# Reading the interface between a minibinder and a restriction endonuclease S subunit

Target sequence: MPKEWQLSTYKYIAKIRNGKEITVDGGEVPVYGSGGIFKWTNEPLFIGESVLFGRKGSIGEPMIASGEFWTVDTMYYTEINKSRTSLKYCYYLSKSLPWDLYKTKTALPSIVGTQIESIKIPLPDKEEQDSITKFLDEKVKNIDNLIFGKQNLITDYESYKKSLIYEYVTGKKQVN

Starting binder sequence: MSLKEKERRGERMFQKMFMAARLLILWDGGLTKEEYKEIMRRTVEKAGLKFDEEVFDQAYEMVMADQ

Here is the predicted structure of the unmutated complex.
């Protein structure tokens, strides 16, 4: 029998933190930018498992970091609440969020950490989260660009709304 | 549970998560259930998955009850 899912907000599973401008070049600690690791430094900004977001056009392309790392001031990183979610569920959920639609519906010039924390999210129990992540781990090798590729959800939604309005105006569709 | 059954269960749960996340943001009250279903069907099929109507119904009812 299907279980009821909890609906929650992103802040329930992770705190969003700002990256920081790097001041030391050289060392063994990886530094993440929007394209991944691009240099090394000598001290960590954070130690642990994290989902990283770019602040600009790459917010819909999160990445994973773990262990000791730094990330720059054009990035967000997450302090994940491991009692409520896993790194993998947080990652795949974040890849699944319709970021472009969110920007459009909220009319925001950019998305800041407190806005990310306020996004409503589905939060099944840990067993169900694991089932989702295991399915995606298997499929990501073969169909990642299909599942998480660029989505025209905004275009589809707006096209459908425009088509519906046109049908009412022209009398082609009756309201039920 | 066989490997195929585990994969089917995982896919259905993923579709539920995928659709619920979109419905929570997309929700404006101006569309019918069938209109939301058609948008979700297109999105799921563009992702290379077979749309599961029962899973859509579960996601829709869950999100609607939260409104």
């Amino acid at each position: 029998m299907p279980k009821e899912w909890q609906l929650s907000t992103y802040k329930y599973i992770a705190k969003i933190r700002n990256g920081k401008e790097i001041t030391v070049d050289g060392g063994e600690v990886p530094v993440y930018g929007s394209g991944g690791i691009f240099k090394w430094t000598n001290e960590p900004l954070f130690i642990g498992e994290s989902v990283l977001f770019g602040r600009k056009g790459s917010i819909g392309e999160p990445m994973i970091a773990s262990g000791e790392f730094w990330t720059v001031d054009t990035m967000y990183y997450t302090e994940i609440n491991k009692s409520r979610t896993s790194l993998k569920y947080c990652y795949y959920l974040s890849k699944s969020l319709p970021w472009d639609l969110y920007k459009t519906k909220t009319a925001l010039p950019s998305i800041v950490g407190t806005q990310i924390e306020s996004i409503k999210i589905p939060l099944p129990d840990k067993e169900e989260q694991d089932s989702i992540t295991k399915f995606l781990d298997e499929k990501v090798k073969n169909i990642d660009n299909l599942i998480f590729g660029k989505q025209n959800l905004i275009t589809d939604y707006e096209s459908y709304k425009k088509s519906l309005i046109y049908e009412y105006v022209t009398g082609k569709k009756q309201v039920n | 549970m066989s490997l195929k059954e585990k994969e089917r269960r995982g896919e259905r749960m993923f579709q539920k998560m995928f659709m619920a996340a979109r419905l929570l943001i997309l929700w404006d009250g101006g569309l019918t259930k069938e209109e939301y279903k058609e948008i979700m069907r297109r999105t799921v099929e563009k992702a290379g998955l077979k749309f599961d109507e029962e899973v859509f119904d579960q996601a829709y009812e869950m999100v609607m009850a939260d409104q």

The target was restriction endonuclease subunit S from Streptococcaceae, possibly a single domain of it. The 67-residue binder laid its first helix across a largely hydrophobic target surface that included Trp5, Leu93, Pro122, Ile132 and Phe135. Its second helix faced target Asp156 and Tyr160, and its third reached target Leu7.

All structures and effects on binding here are a prediction model's presumably reasonable guesses, and none was measured. Each round altered the parent, the best design so far, and was compared with it. Replaced residues always belong to the binder, and their contact partners to the target.

## The middle of helix 1

Round 1 tried Met17Phe. The methionine lay among target Trp5, Tyr89, Leu93, Ser96, Pro122 and Ile132. The variant ranked worse than the parent. Phenylalanine lost Tyr89 and Ile132, suggesting that a rigid ring followed this pocket less well than a flexible chain.

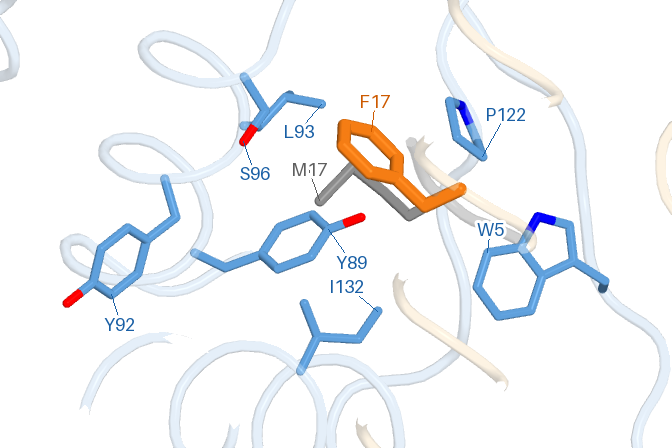
Met17Phe near target Trp5, Tyr89 and Ile132, with the old side chain gray, the new one orange and target residues blue. Here and below, any dashes link polar atoms that lie close in one sampled model; only those that persist from model to model count as bonds in the text.

In round 2, Ala21Val enlarged a residue resting against target Pro122. Predicted binding was greatly reduced. The model could not place the binder with confidence, so crowding by the branched side chain is only a possible explanation.

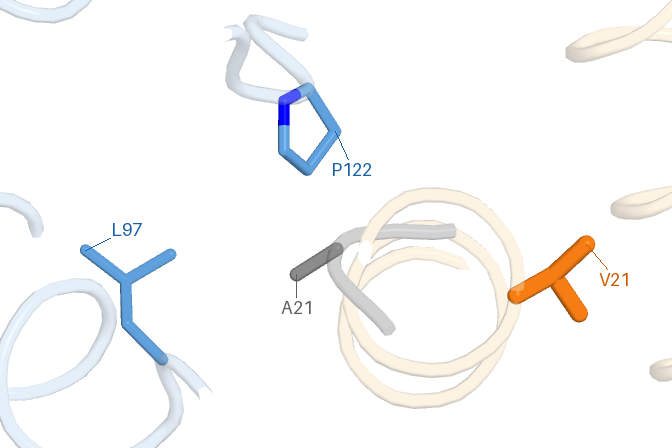
Ala21Val laid onto the parent's pose, beside target Leu97 and Pro122.

## The end of helix 1 and helix 2

Round 3 made Gly29Leu, at a position with no consistent target contact. It scored far above the parent and was carried forward. Leucine reached target Tyr157, probably burying hydrophobic surface while also steadying the helix. Elsewhere, binder Asp28 gained a salt bridge to Lys105, and binder Ala47 a backbone hydrogen bond to Ile147.

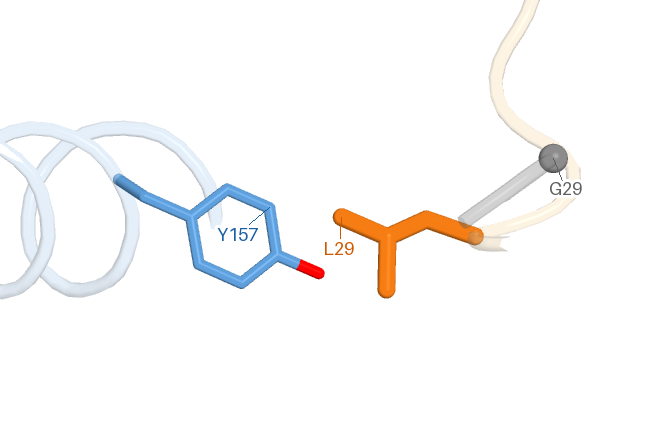
Gly29Leu beside target Tyr157.

Round 4 combined Ile25Ala + Ala47Leu. Ile25 had touched target Pro98, Leu101 and Tyr102, with a backbone hydrogen bond to Lys105, while Ala47 bonded to Ile147. The pair ranked better and became the parent. Ala25 retained Tyr102 and the backbone bond, and Leu47 settled against Ile147 and Gln151. The added packing may have helped, but neither replacement was tested alone.

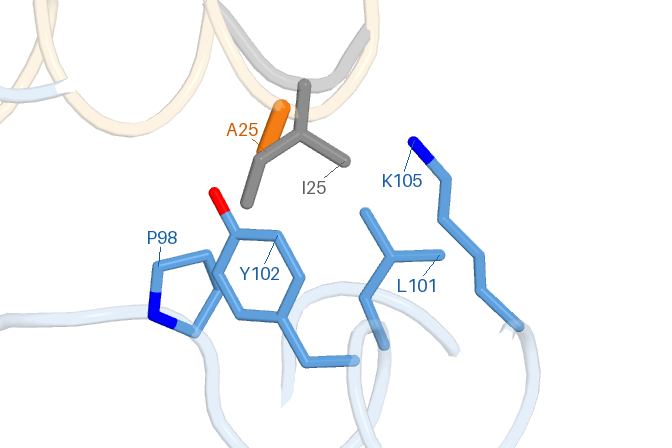
Ile25Ala with target Pro98, Leu101, Tyr102 and Lys105.

## Along helix 1 and the following loop

Phe14Ile, in round 5, removed a ring that lay against target Ile132, Phe135 and Leu136. By the model, this design was far less likely to bind. Isoleucine lost Ile132, the pose shifted, and binder Met17 parted from Ser96 and Pro122. The broad ring apparently helped seat the helix.

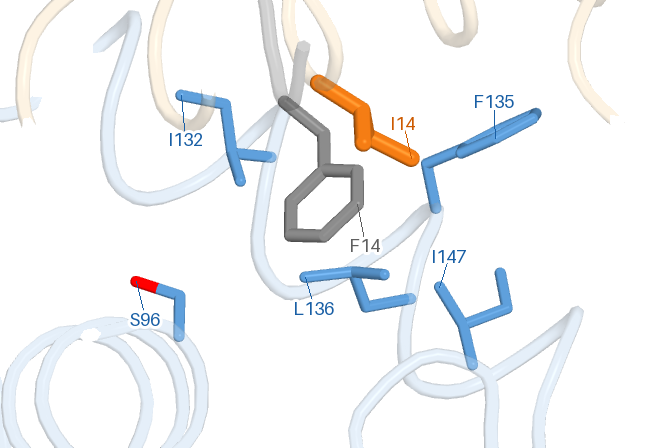
Phe14Ile with target Ile132, Phe135 and Leu136.

Round 6 tested Leu31Met in the loop, where leucine only grazed target Tyr157. Predicted binding was essentially unchanged, and the parent stayed. Methionine met Tyr157 and Tyr160, but the extra contact brought no evident benefit.

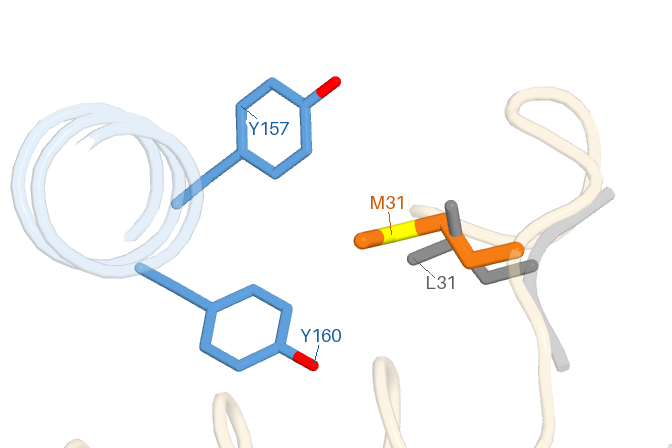
Leu31Met beside target Tyr157 and Tyr160.

Round 7 paired Glu7Tyr + Ala25Gln. Glu7 had leaned on target Phe135, and Ala25 had contacted Tyr102 and Lys105. The variant scored below the parent. Tyr7 added Glu138, while Gln25 added Pro98 and hydrogen bonds to Tyr102 and the Lys120 backbone. These gains do not explain the decline, and either replacement could have caused it.

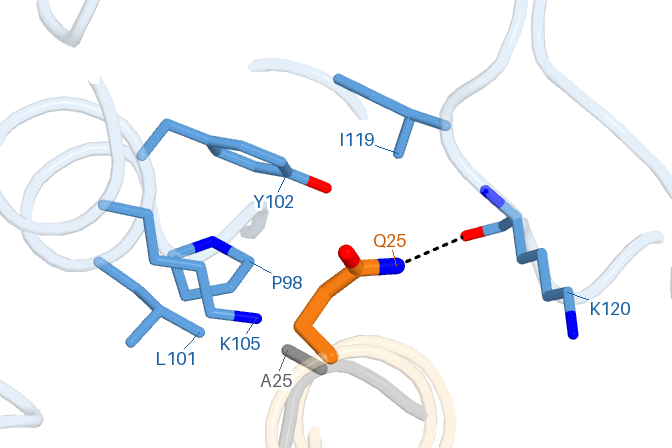
Ala25Gln with target Pro98, Tyr102, Lys105 and Lys120.

Round 8 repeated Met17Phe on the newer parent, whose methionine occupied the same pocket between target Trp5 and Ile132. It ranked far worse. The ring kept all of methionine's partners, but binder Phe14, Ala20 and Arg22 lost Ile132, Pro122 and Pro98, respectively. Its bulk may have been accommodated at their expense.

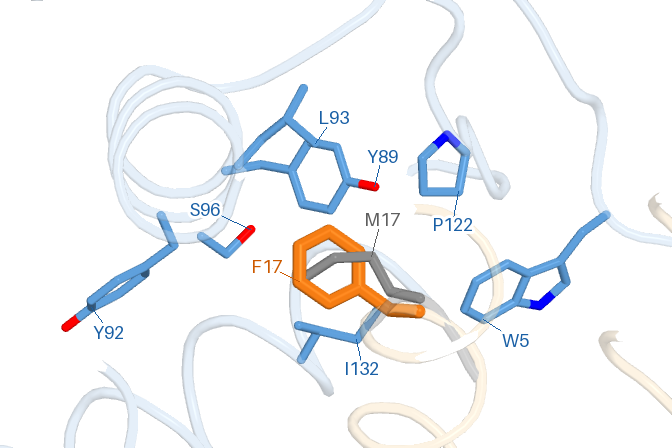
Met17Phe among target Trp5, Tyr89, Leu93, Pro122 and Ile132.

Round 9 introduced Arg22Gln. Arginine had hydrogen-bonded to target Gln151 and the Ser96 backbone while touching Pro98 and Leu153. Predicted binding improved, and the replacement was kept. Glutamine held only the Ser96 bond and Pro98, while binder Phe18 gained Ser96 and binder Thr43 regained Leu153. A smaller, neutral donor was perhaps easier to bury here.

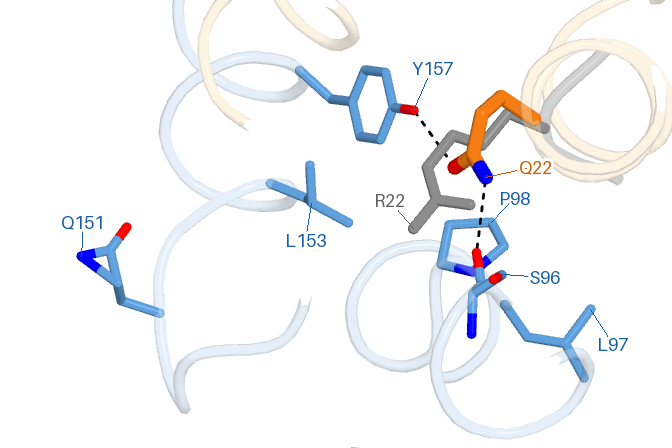
Arg22Gln with target Ser96, Pro98, Gln151 and Leu153.

In round 10, Ala21Trp replaced a methyl group that now just brushed target Ser96, Leu97, Pro98, Tyr102 and Pro122. It was predicted to diminish binding sharply. Tryptophan spread as far as Leu93, Ile119 and Ile121, but binder Met17 lost Leu93 and Ser96, and binder Phe18 lost Ser96. Together with valine, this suggested room for only a small residue.

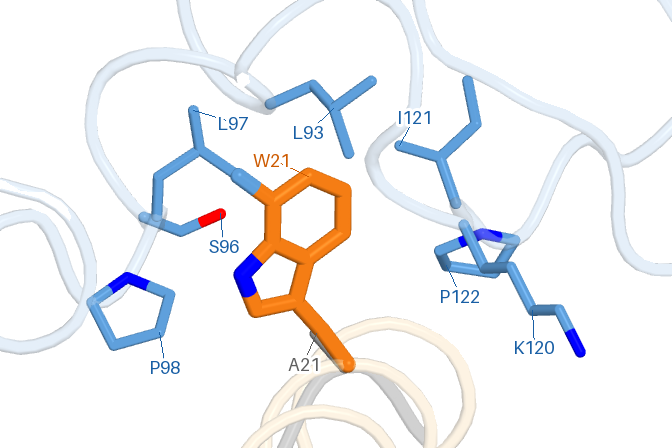
Ala21Trp among target Leu93, Ser96, Pro98 and Pro122.

Round 11 made Phe14Tyr, where the ring touched target Ile132, Phe135, Leu136 and Phe148. It ranked level with the parent and was not adopted. Tyrosine merely exchanged Phe148 for Ile147, consistent with the aromatic ring being what mattered.

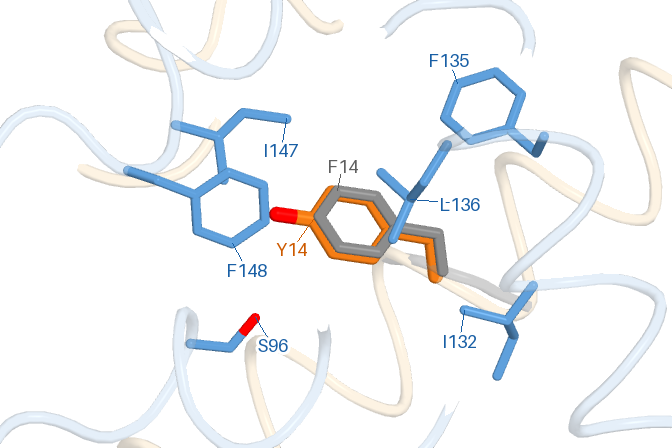
Phe14Tyr with target Ile132, Phe135, Ile147 and Phe148.

## The target-facing sides of helices 1 and 2

Arg42Ala, in round 12, trimmed a side chain that skimmed target Tyr160. The variant scored about the same, so the parent stood. Alanine made no lasting contact, and the arginine had probably contributed little.

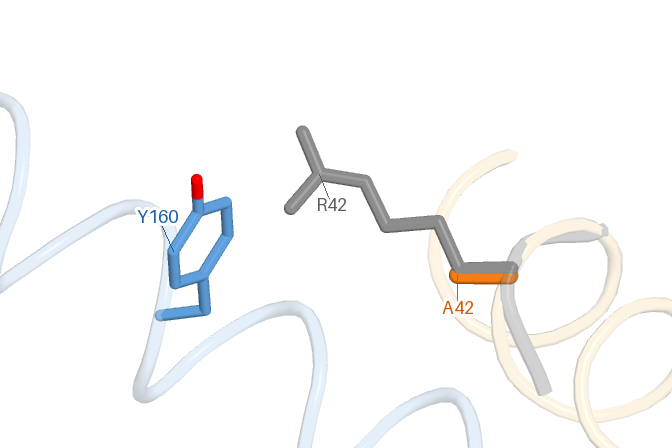
Arg42Ala near target Tyr160.

Round 13 tried Met17Arg in the pocket lined by target Trp5, Tyr89, Leu93 and Ile132. Predicted binding was greatly reduced. The binder took a different pose, with arginine forming a salt bridge to target Glu128. The hydrophobic pocket presumably could not compensate for burying a charge.

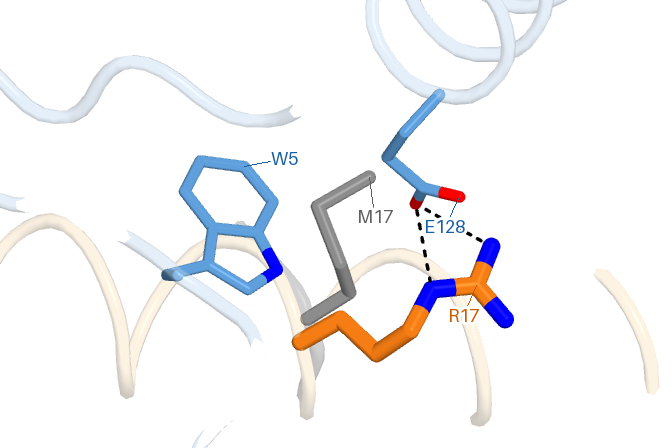
Met17Arg with target Trp5 and Glu128, the parent laid onto the new pose.

In round 14, Met13Gly removed a side chain lying on target Trp5, Glu128 and Ile132. Predicted binding hardly changed, and the parent was retained. Glycine kept only glancing contact, while binder Arg9 traded its Ser131 hydrogen bond for a Glu128 salt bridge. This methionine seemed dispensable.

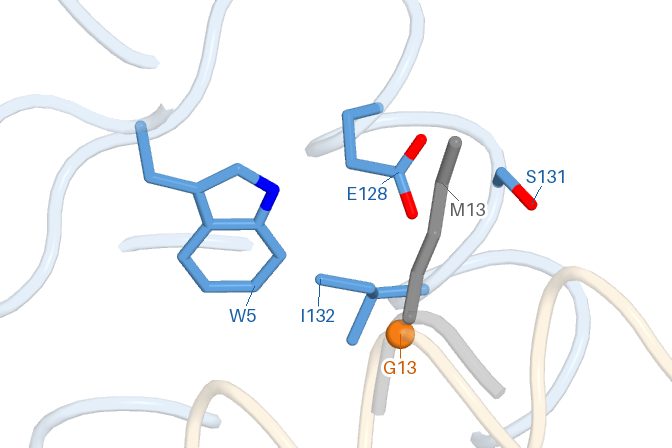
Met13Gly with target Trp5, Glu128, Ser131 and Ile132.

Round 15 joined Leu24Tyr + Asp28Ile. Leu24 had nestled against target Leu7, Lys120 and Ile121, and Asp28 had paired with Lys105. The design scored far below the parent. Tyr24 lost Ile121, and Ile28 found no steady partner. Poorer fit, the missing salt bridge or both could have been responsible.

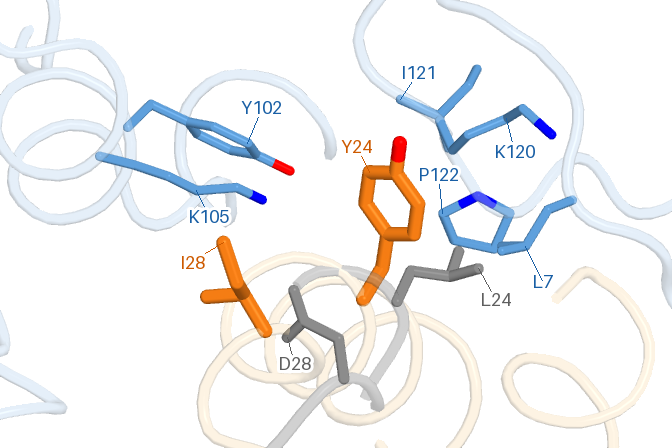
Leu24Tyr + Asp28Ile with target Leu7, Lys105, Lys120 and Ile121.

Round 16 tested Met13Phe, again at the methionine touching target Trp5, Glu128 and Ile132. By the model, it was about as likely to bind as the parent, which stayed. The ring kept those partners and added Ser131. As with glycine, side-chain size appeared to matter little here.

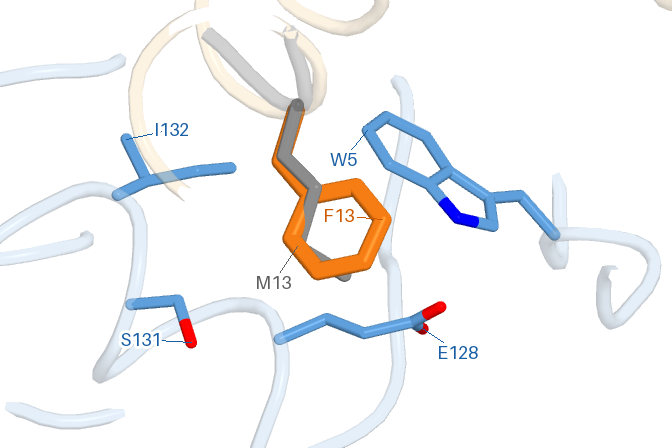
Met13Phe with target Trp5, Glu128, Ser131 and Ile132.

Ile39Val, in round 17, shortened a residue set against target Tyr157 and Tyr160. It ranked about the same and was not kept. Valine only lightly touched Leu153 and Tyr157, so close packing here was probably not essential.

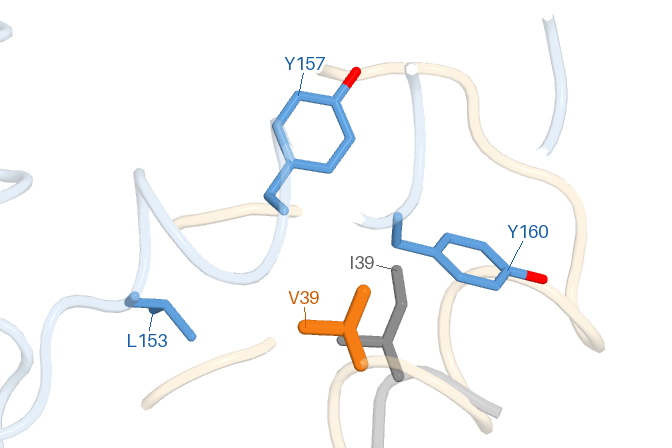
Ile39Val near target Leu153, Tyr157 and Tyr160.

Round 18 made Gln22Asn, where glutamine bonded to the target's Ser96 backbone and touched Pro98. The variant ranked worse. Asparagine preserved both interactions and added Leu153, so the contacts offer no clear reason. Its shorter reach may have strained the hydrogen bond.

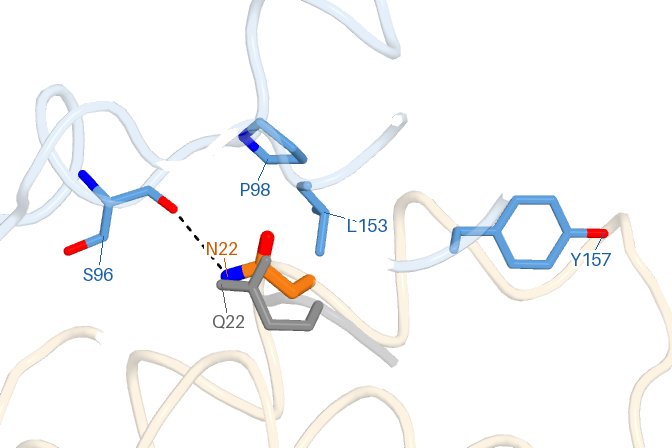
Gln22Asn with target Ser96, Pro98 and Leu153.

## The whole interface

The best design was the parent established in round 9. It carried Ile25Ala + Ala47Leu along with Gly29Leu and Arg22Gln, and ranked far better than the start, with a confidently predicted interface.

Final binder sequence: MSLKEKERRGERMFQKMFMAAQLLALWDLGLTKEEYKEIMRRTVEKLGLKFDEEVFDQAYEMVMADQ

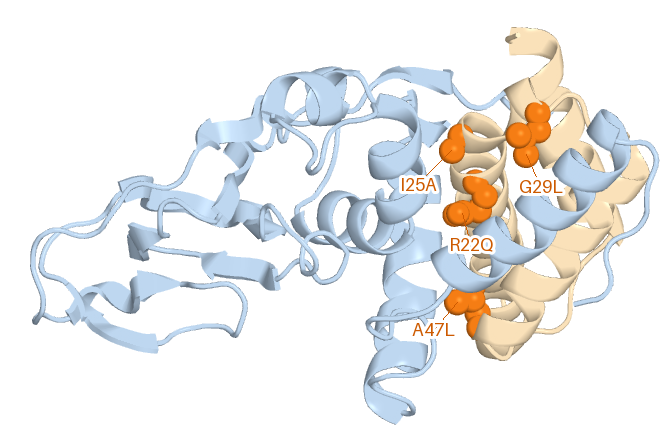
The final complex, with the target pale blue, the binder pale orange and side chains that differ from the start as orange spheres.

The predictions favor a binder anchored through helix 1. They prefer an aromatic ring at position 14 against target Ile132, Phe135 and Leu136, a flexible methionine at 17, and a small alanine at 21. At 22, glutamine suits the target's Ser96 backbone better than arginine or asparagine. Leucine is strongly favored over glycine at 29, although its Tyr157 contact was not prominent in the final model.

Ala25 with Leu47 is supported only as a pair, as is keeping Leu24 with the Asp28 salt bridge to target Lys105. Binder positions 13, 31, 39 and 42 tolerated what was tried. The predictions argue against a ring or positive charge at 17, bulk at 21 and loss of the ring at 14. They also caution against trusting added contacts, especially when these come at the cost of neighboring anchors.